# Side-chain swaps in a minibinder for a GATA-type domain-containing protein

Our target is a GATA-type domain-containing protein from a Chloroflexota bacterium: MAFDRPSHVCPVCGYPDLRQPPWRGDSGSFEICSSCGTHFGYEDAAGGDVLARPARYLVLREKWKAAGYPWFSPSRRPPSGWDPIRQLRRITERNRSDED

We start from this 93-residue minibinder: SIKERMRRRFQEMILGRIEPVGEDYKDDPQFNAEVKAAQQQLMNLVATADIDGLRQFIRDYAQKGAEQGNVPLQVLVGRARFALEFFEWLANN

Folding the sequences together gives this model.
């Protein structure tokens, strides 16, 4: 098996192909997610409070959902058969047997 | 043209993400002046879709921003990379 690697999955929208992990310790990647447009290290920094970072992801996720799950990048195409709801379910579905 | 409309819409979107802030980033005039200058430089490069200038901007600031722990400068570099990717794509399509 490959060695464990930091996740390249966007913690906001579930996009699986970030070029870098969003964070390495306290250092943000400063990558912009092609799917939801989150700018890691800036919009999710929470003033340096790592414990507040998950709450920032929830706020950013709700904004993306309210905008209609737009695909952000004009230059990188969505994956074939891209379904933003199924993409998001990848990161929100655990211990949720009652999820609709 | 369609390409020209796409370029303008992208420029408007990305320029909104790099708009100047009205306050200093920290109590260090030299630090603040460098960030403000880089921000203005990036805005000009995006407004003119200057691919070579964007490449040079990234070469000039990526390592420096990371080494200094300069978050505003690292944000600007990330936005420069995003803009460069679009303008290169548009030039090739």
């Amino acid at each position: 098996m490959a060695f464990d690697r930091p996740s390249h999955v966007c913690p906001v929208c579930g996009y699986p192909d970030l070029r870098q992990p969003p964070w390495r310790g306290d250092s943000g990647s400063f990558e912009i997610c092609s799917s939801c447009g989150t700018h890691f290290g800036y919009e999710d920094a929470a003033g340096g409070d790592v414990l507040a970072r998950p709450a920032r992801y929830l706020v950013l996720r709700e904004k993306w959902k309210a905008a209609g799950y737009p695909w952000f990048s004009p230059s990188r195409r969505p994956p074939s058969g891209w379904d933003p709801i199924r993409q998001l379910r990848r990161i929100t579905e655990r211990n949720r047997s009652d999820e609709d | 043209s369609i390409k020209e409309r796409m370029r303008r819409r992208f420029q408007e979107m990305i320029l909104g993400r790099i708009e100047p802030v009205g306050e200093d980033y920290k109590d260090d005039p030299q630090f603040n002046a460098e960030v403000k200058a880089a921000q203005q430089q990036l805005m000009n490069l995006v407004a003119t879709a200057d691919i070579d200038g964007l490449r040079q901007f990234i070469r000039d600031y990526a390592q420096k921003g990371a080494e200094q722990g300069n978050v505003p400068l690292q944000v600007l570099v990330g936005r420069a990379r995003f803009a460069l990717e679009f303008f290169e794509w548009l030039a090739n399509n």

The target site combines strand residues, including F30, I32, G37 and H39, with loops carrying R19, Y42, E43 and the stretch from F72 to R77. From the binder's helix 1, F10 rests on target P74, M13 and R17 meet target F72, and R17 hydrogen-bonds to the backbone of target G37.

Along the binder's helix 4, V71, Q74 and V75 gather at target F30, with V75 also reaching target H39 and Y42. Binder R79 lies against target H39, F82 against target I32 and F72, F86 against target P74, and W89 against target S75. Binder E85 forms a salt bridge with target R19.

All the structures and binding outcomes here are computed rather than measured. We compare each mutant with the parent sequence, meaning the best design so far.

## R17Q, V75T and F82W

If these swaps go ahead, the parent sequence is predicted to remain by far the better binder. In the parent, R17 bonds to target G37, V75 sits among target F30, H39 and Y42, and F82 covers target I32 and F72. The mutant has no reliable placement, and we cannot separate the swaps' effects. We keep none.

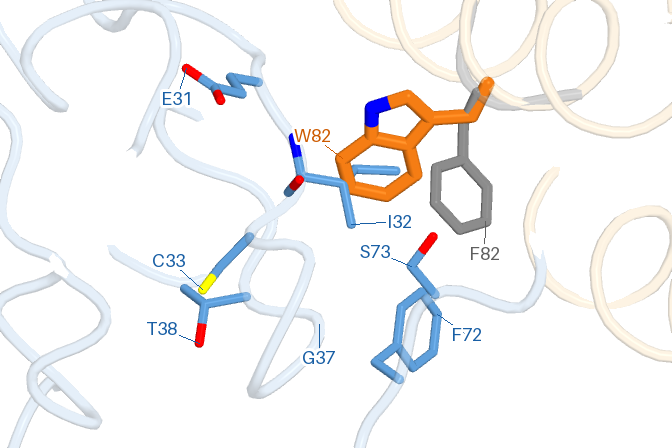
F82W is overlaid on the parent's pose near target I32 and F72, with the old side chain gray, the new one orange and target residues blue. Only one of the repeated predictions is pictured each time, with dashes for its possible hydrogen bonds; the description keeps to bonds found in a majority of the models.

## E85R

Following E85R, the binder is expected to bind far more weakly. The parent's glutamate pairs with target R19, so the swap would put like charges together. Repulsion is a reasonable inference, although the mutant's position is too uncertain to show it. Glutamate stays.

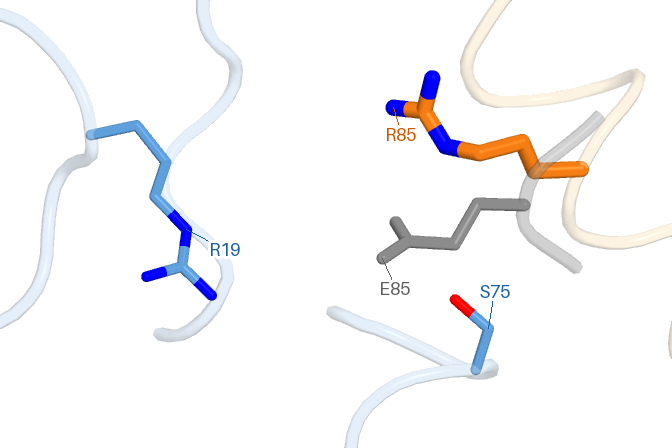
E85R is shown with target R19 and S75.

## G78M

Computed against the parent sequence, G78M is strongly negative for binding. This helix 4 glycine only grazes target F30, I32 and H39. Such a spot can look like a cavity to fill, but the helix may pass too close to admit methionine. No dependable complex emerges, and we keep glycine.

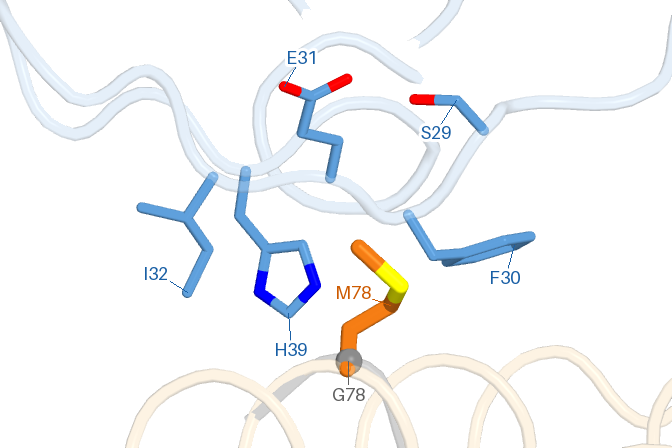
G78M is laid onto the parent's pose beside target F30, I32 and H39.

## R17E, G78A and F82M

Assuming the binder acquires these swaps, the modelled complex will be much less stable. They reverse the charge that faces target G37, add a methyl group near the target's strands, and remove the ring against target I32 and F72. Any of these could hurt, and we have no trustworthy structure to consult. The parent stands.

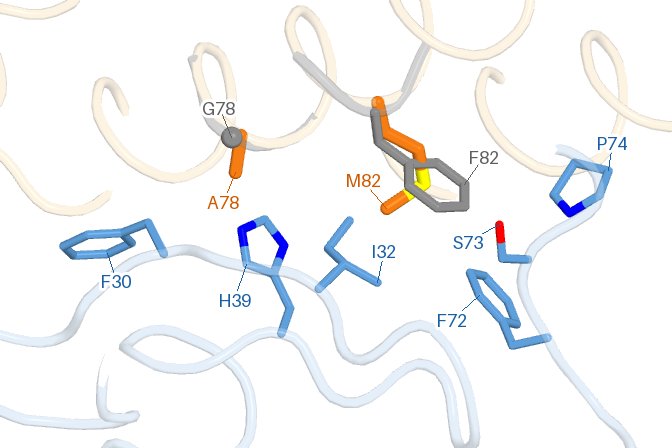
F82M and G78A are overlaid on the parent's pose with target F30, I32, H39 and F72.

## F10Q, V75N and E85D

This mutant shows far poorer predicted binding. Polar amides replace the hydrophobic groups that meet target P74 and F30, while the acid paired with target R19 gets shorter. Lost hydrophobic contact is plausible, but the mutant's placement is uncertain and no swap is isolated. We discard all three.

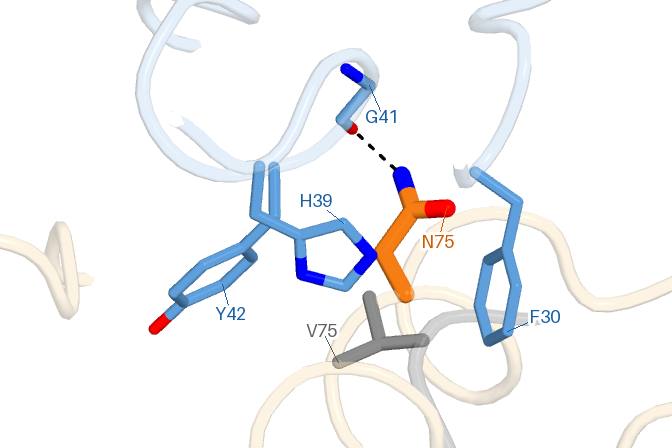
V75N appears among target F30, H39, G41 and Y42.

## V75E

If V75E goes ahead, we expect the parent sequence to be the better binder by a wide margin. Valine nestles against the rings of target F30, H39 and Y42, where burying a longer, charged side chain is probably costly. The mutant finds no convincing fit, and we drop it.

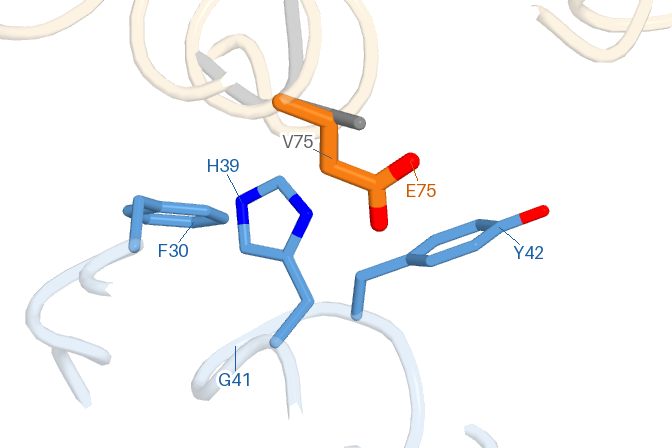
V75E is superimposed on the parent's pose near target F30, H39 and Y42.

## V75A

Following V75A, the binder is predicted to bind much more strongly. Alanine keeps valine's contacts with target F30 and Y42 and gives up H39. Meanwhile, binder D24 gains a hydrogen bond and packing with target Y42. Perhaps the smaller, helix-friendly residue lets the surfaces settle together differently. This mutant becomes the parent sequence.

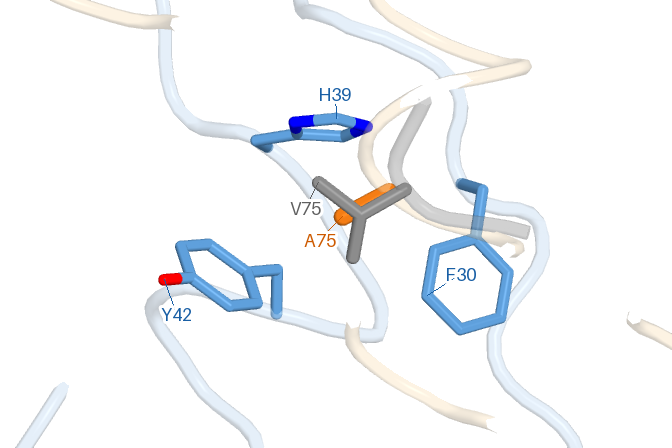
V75A is drawn with target F30, H39 and Y42.

## R79N

Computed against this new parent, R79N is positive for binding. In the parent, this helix 4 arginine hydrogen-bonds to target H39, leans on H39 and Y42, and pairs with target E43. Asparagine merely brushes target I32 and H39. Binder D24 also loses its hold on target Y42, and binder R17 loses a salt bridge to target E43, while binder F82 gains contact with target S73. These changes, mostly losses, do not readily explain the improvement. We carry N79 forward.

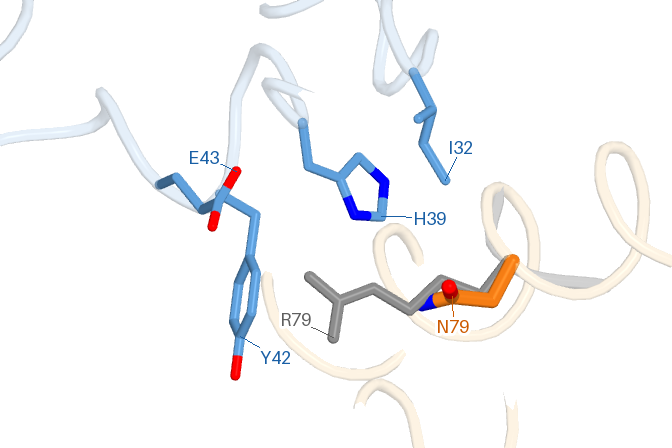
R79N is shown beside target I32, H39, Y42 and E43.

## P20E, V71F and E85D

Assuming the binder takes these swaps, the predicted complex will be far less stable. In helix 1, P20 hardly reaches target Y42, whereas E20 makes a backbone hydrogen bond with it. F71 loses most of valine's contact with target F30, and D85 retains the salt bridge to target R19. Binder R17 regains target E43, and binder D24 regains target Y42.

Poorer packing at position 71 is one suspect, though it is not isolated. Extra polar contacts evidently guarantee nothing, and the parent stays.

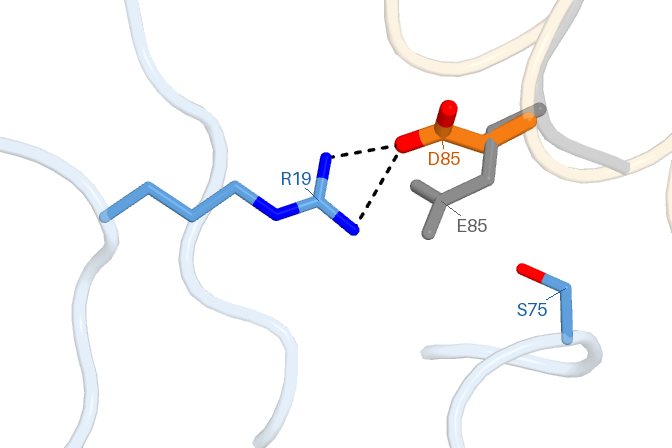
E85D appears with target R19 and S75.

## P20K, A33P and A75T

This mutant shows better predicted binding. K20, like proline, only skims target Y42, and position 33 in helix 2 has no consistent target contact either way. T75 adds target H39 to alanine's contacts with F30 and Y42. Binder D24 and Y25 now settle against target Y42, with D24 hydrogen-bonding to it.

Threonine's compact, partly polar side chain may suit these rings, but the credit belongs to the set. Recall that T75 fares poorly alongside R17Q and F82W. All three swaps enter the parent sequence.

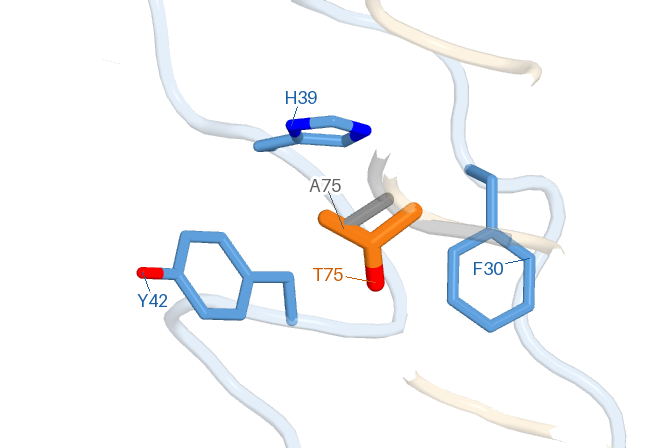
A75T is drawn among target F30, H39 and Y42.

## W89A

If W89A goes ahead, the parent sequence will be roughly matched in predicted binding. Alanine loses tryptophan's contact with target S75, and binder F82 leaves target S73. In possible compensation, binder E85 meets target S75, F86 makes a backbone hydrogen bond to that serine, and binder R17 pairs with target E43. With no clear gain, we retain tryptophan.

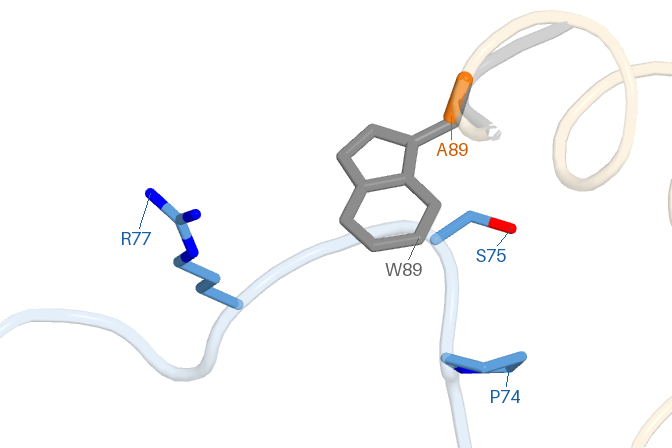
W89A is shown near target P74, S75 and R77.

## G78F, F86K and W89L

Following these swaps, modelled binding is far weaker. A bulky ring replaces glycine beside the target's strands, lysine replaces the ring on target P74 and S75, and leucine shrinks the neighboring tryptophan. Crowding and lost packing are both plausible, but the mutant cannot be placed reliably. We keep the parent.

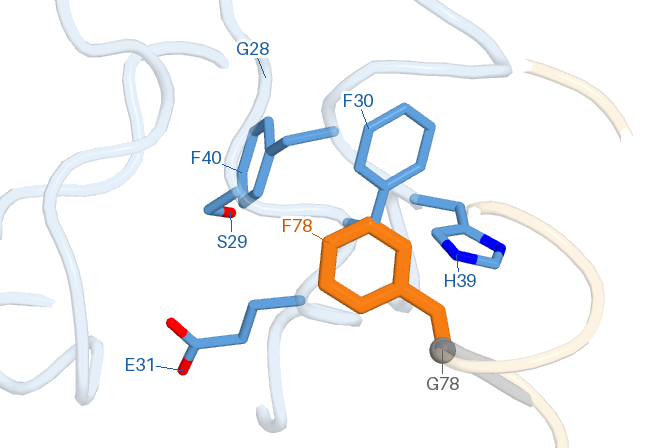
G78F is laid onto the parent's pose near target F30, E31 and H39.

## Y25F

Computed against the parent sequence, Y25F is essentially flat for binding. Either ring, extending from helix 1, lies against target Y42, suggesting that the binder's hydroxyl contributes little here. We stay with tyrosine.

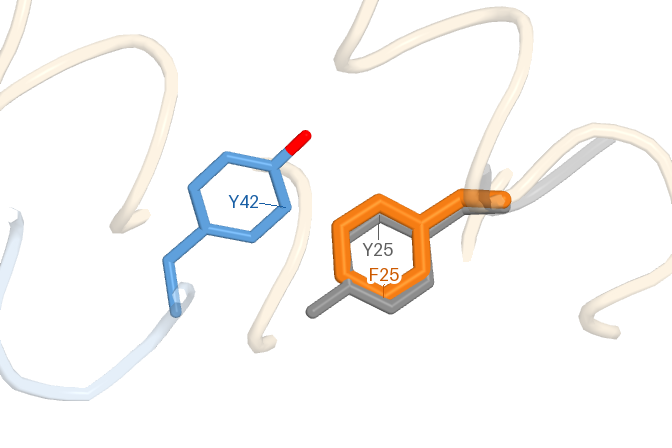
Y25F appears beside target Y42.

## K20N, F82W and F86M

Assuming the binder acquires this set, the complex is expected to be much less stable. N20 gains a backbone hydrogen bond with target Y42, and M86 preserves contact with target P74 and S75. W82 keeps target I32 and F72 but loses S73 and P74, and binder R17 comes off target F72. Tryptophan may fit this loop poorly, though the other swaps could contribute. None is kept.

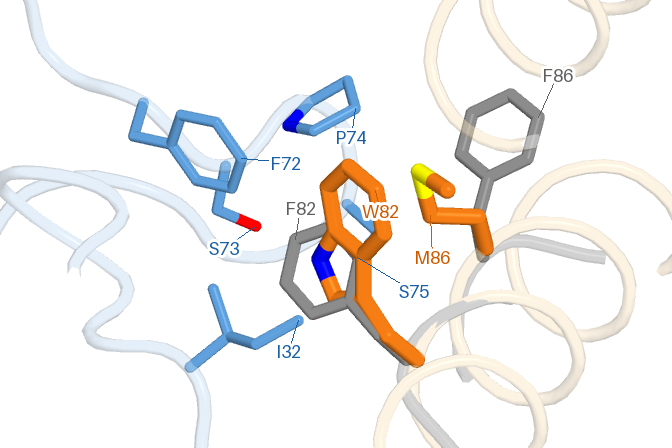
F82W and F86M are drawn with target I32, F72, S73, P74 and S75.

## E85K

The E85K mutant shows far poorer predicted binding. As with arginine, a positive side chain replaces the partner of target R19, and no reliable complex results. Together, these single swaps suggest that the charge pairing matters. We keep E85.

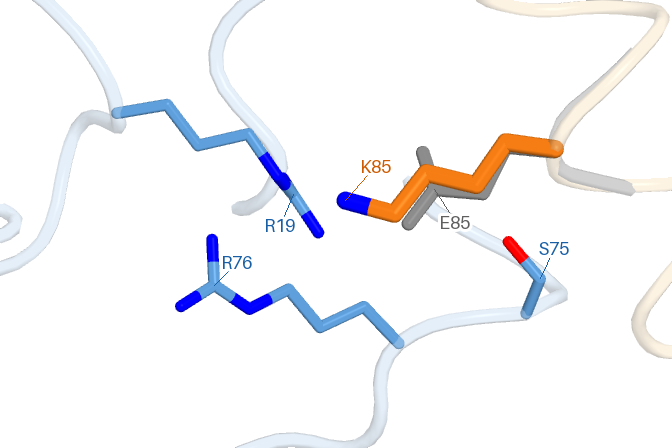
E85K is overlaid on the parent's pose with target R19, S75 and R76.

## R17V, G78L and F82L

If these swaps go ahead, the parent sequence is predicted to be much the better binder. Valine lacks arginine's hydrogen-bonding side chain for target G37, L78 adds bulk near target F30, and L82 removes the ring beside target F72. The new contacts are uncertain and the causes are entangled, so we simply keep the parent.

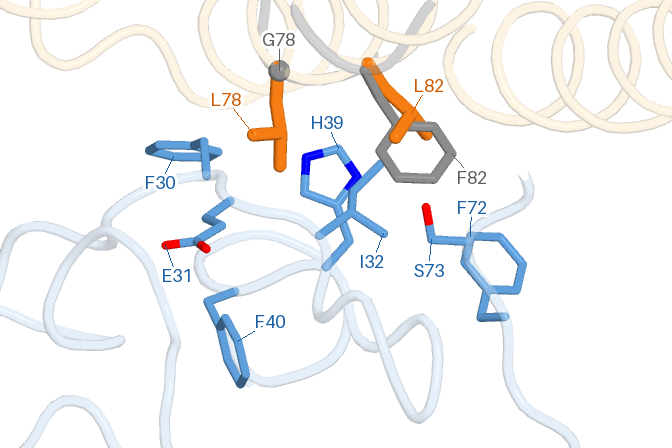
F82L and G78L are superimposed on the parent's pose near target F30, I32, H39 and F72.

## G78L

Following G78L alone, the binder is expected to bind far more weakly. Glycine's light touch on target F30, I32 and H39 gives way to no dependable arrangement. As with methionine, we infer that there is too little room, and glycine remains.

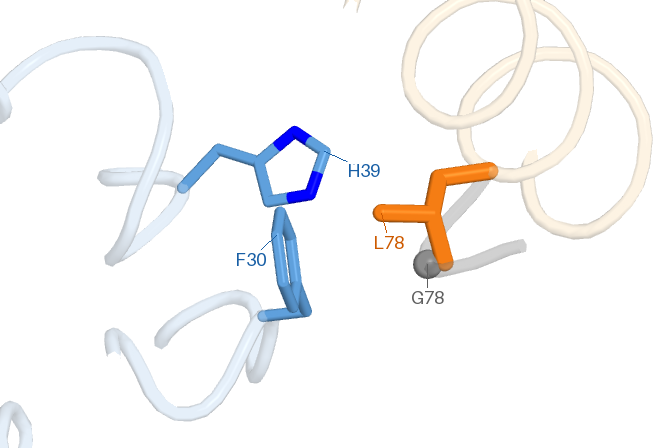
G78L is shown with target F30 and H39.

## The resulting design: P20K, A33P, V75T and R79N

Our best design has a confidently modelled interface and is predicted to bind far better than the start: SIKERMRRRFQEMILGRIEKVGEDYKDDPQFNPEVKAAQQQLMNLVATADIDGLRQFIRDYAQKGAEQGNVPLQTLVGNARFALEFFEWLANN

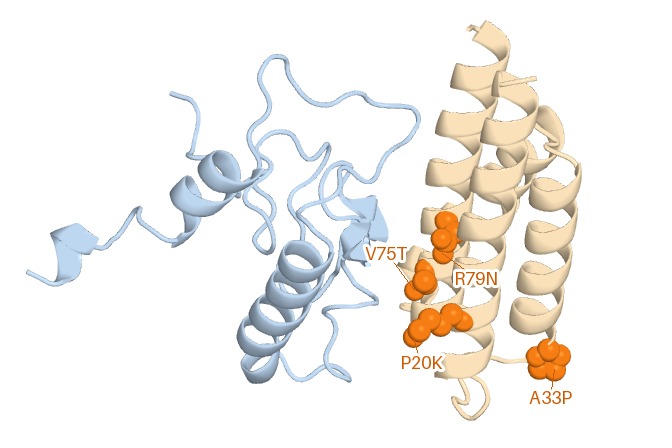
The whole final complex shows the target in pale blue and the binder in pale orange, with side chains that differ from the start as orange spheres.

So what does this target want? The predictions favor a binder whose helix 4 lies close to the target's strands. That means glycine at 78, where methionine and leucine each do great harm; alanine and phenylalanine fare poorly too, but are tried only in combinations. At binder position 75, they favor something small and uncharged, alanine or, in the final combination, threonine, and they disfavor glutamate. Nearby, V71 and Q74 cover target F30, and asparagine is preferred to arginine at 79.

The favored designs also keep binder F10, M13, F82 and F86 as a hydrophobic surface for the target's F72 to S75 loop, with R17 bonding to target G37. Replacements at 10, 17, 82 and 86 occur only in losing combinations, so their individual importance is unresolved. In the final complex, binder V21, D24 and Y25 surround target Y42, while the Y25 hydroxyl and the W89 ring each appear dispensable.

Finally, the predictions favor glutamate at binder position 85, facing target R19. Their clearest warnings are against a positive charge there, a negative charge at binder position 75, and bulk at 78.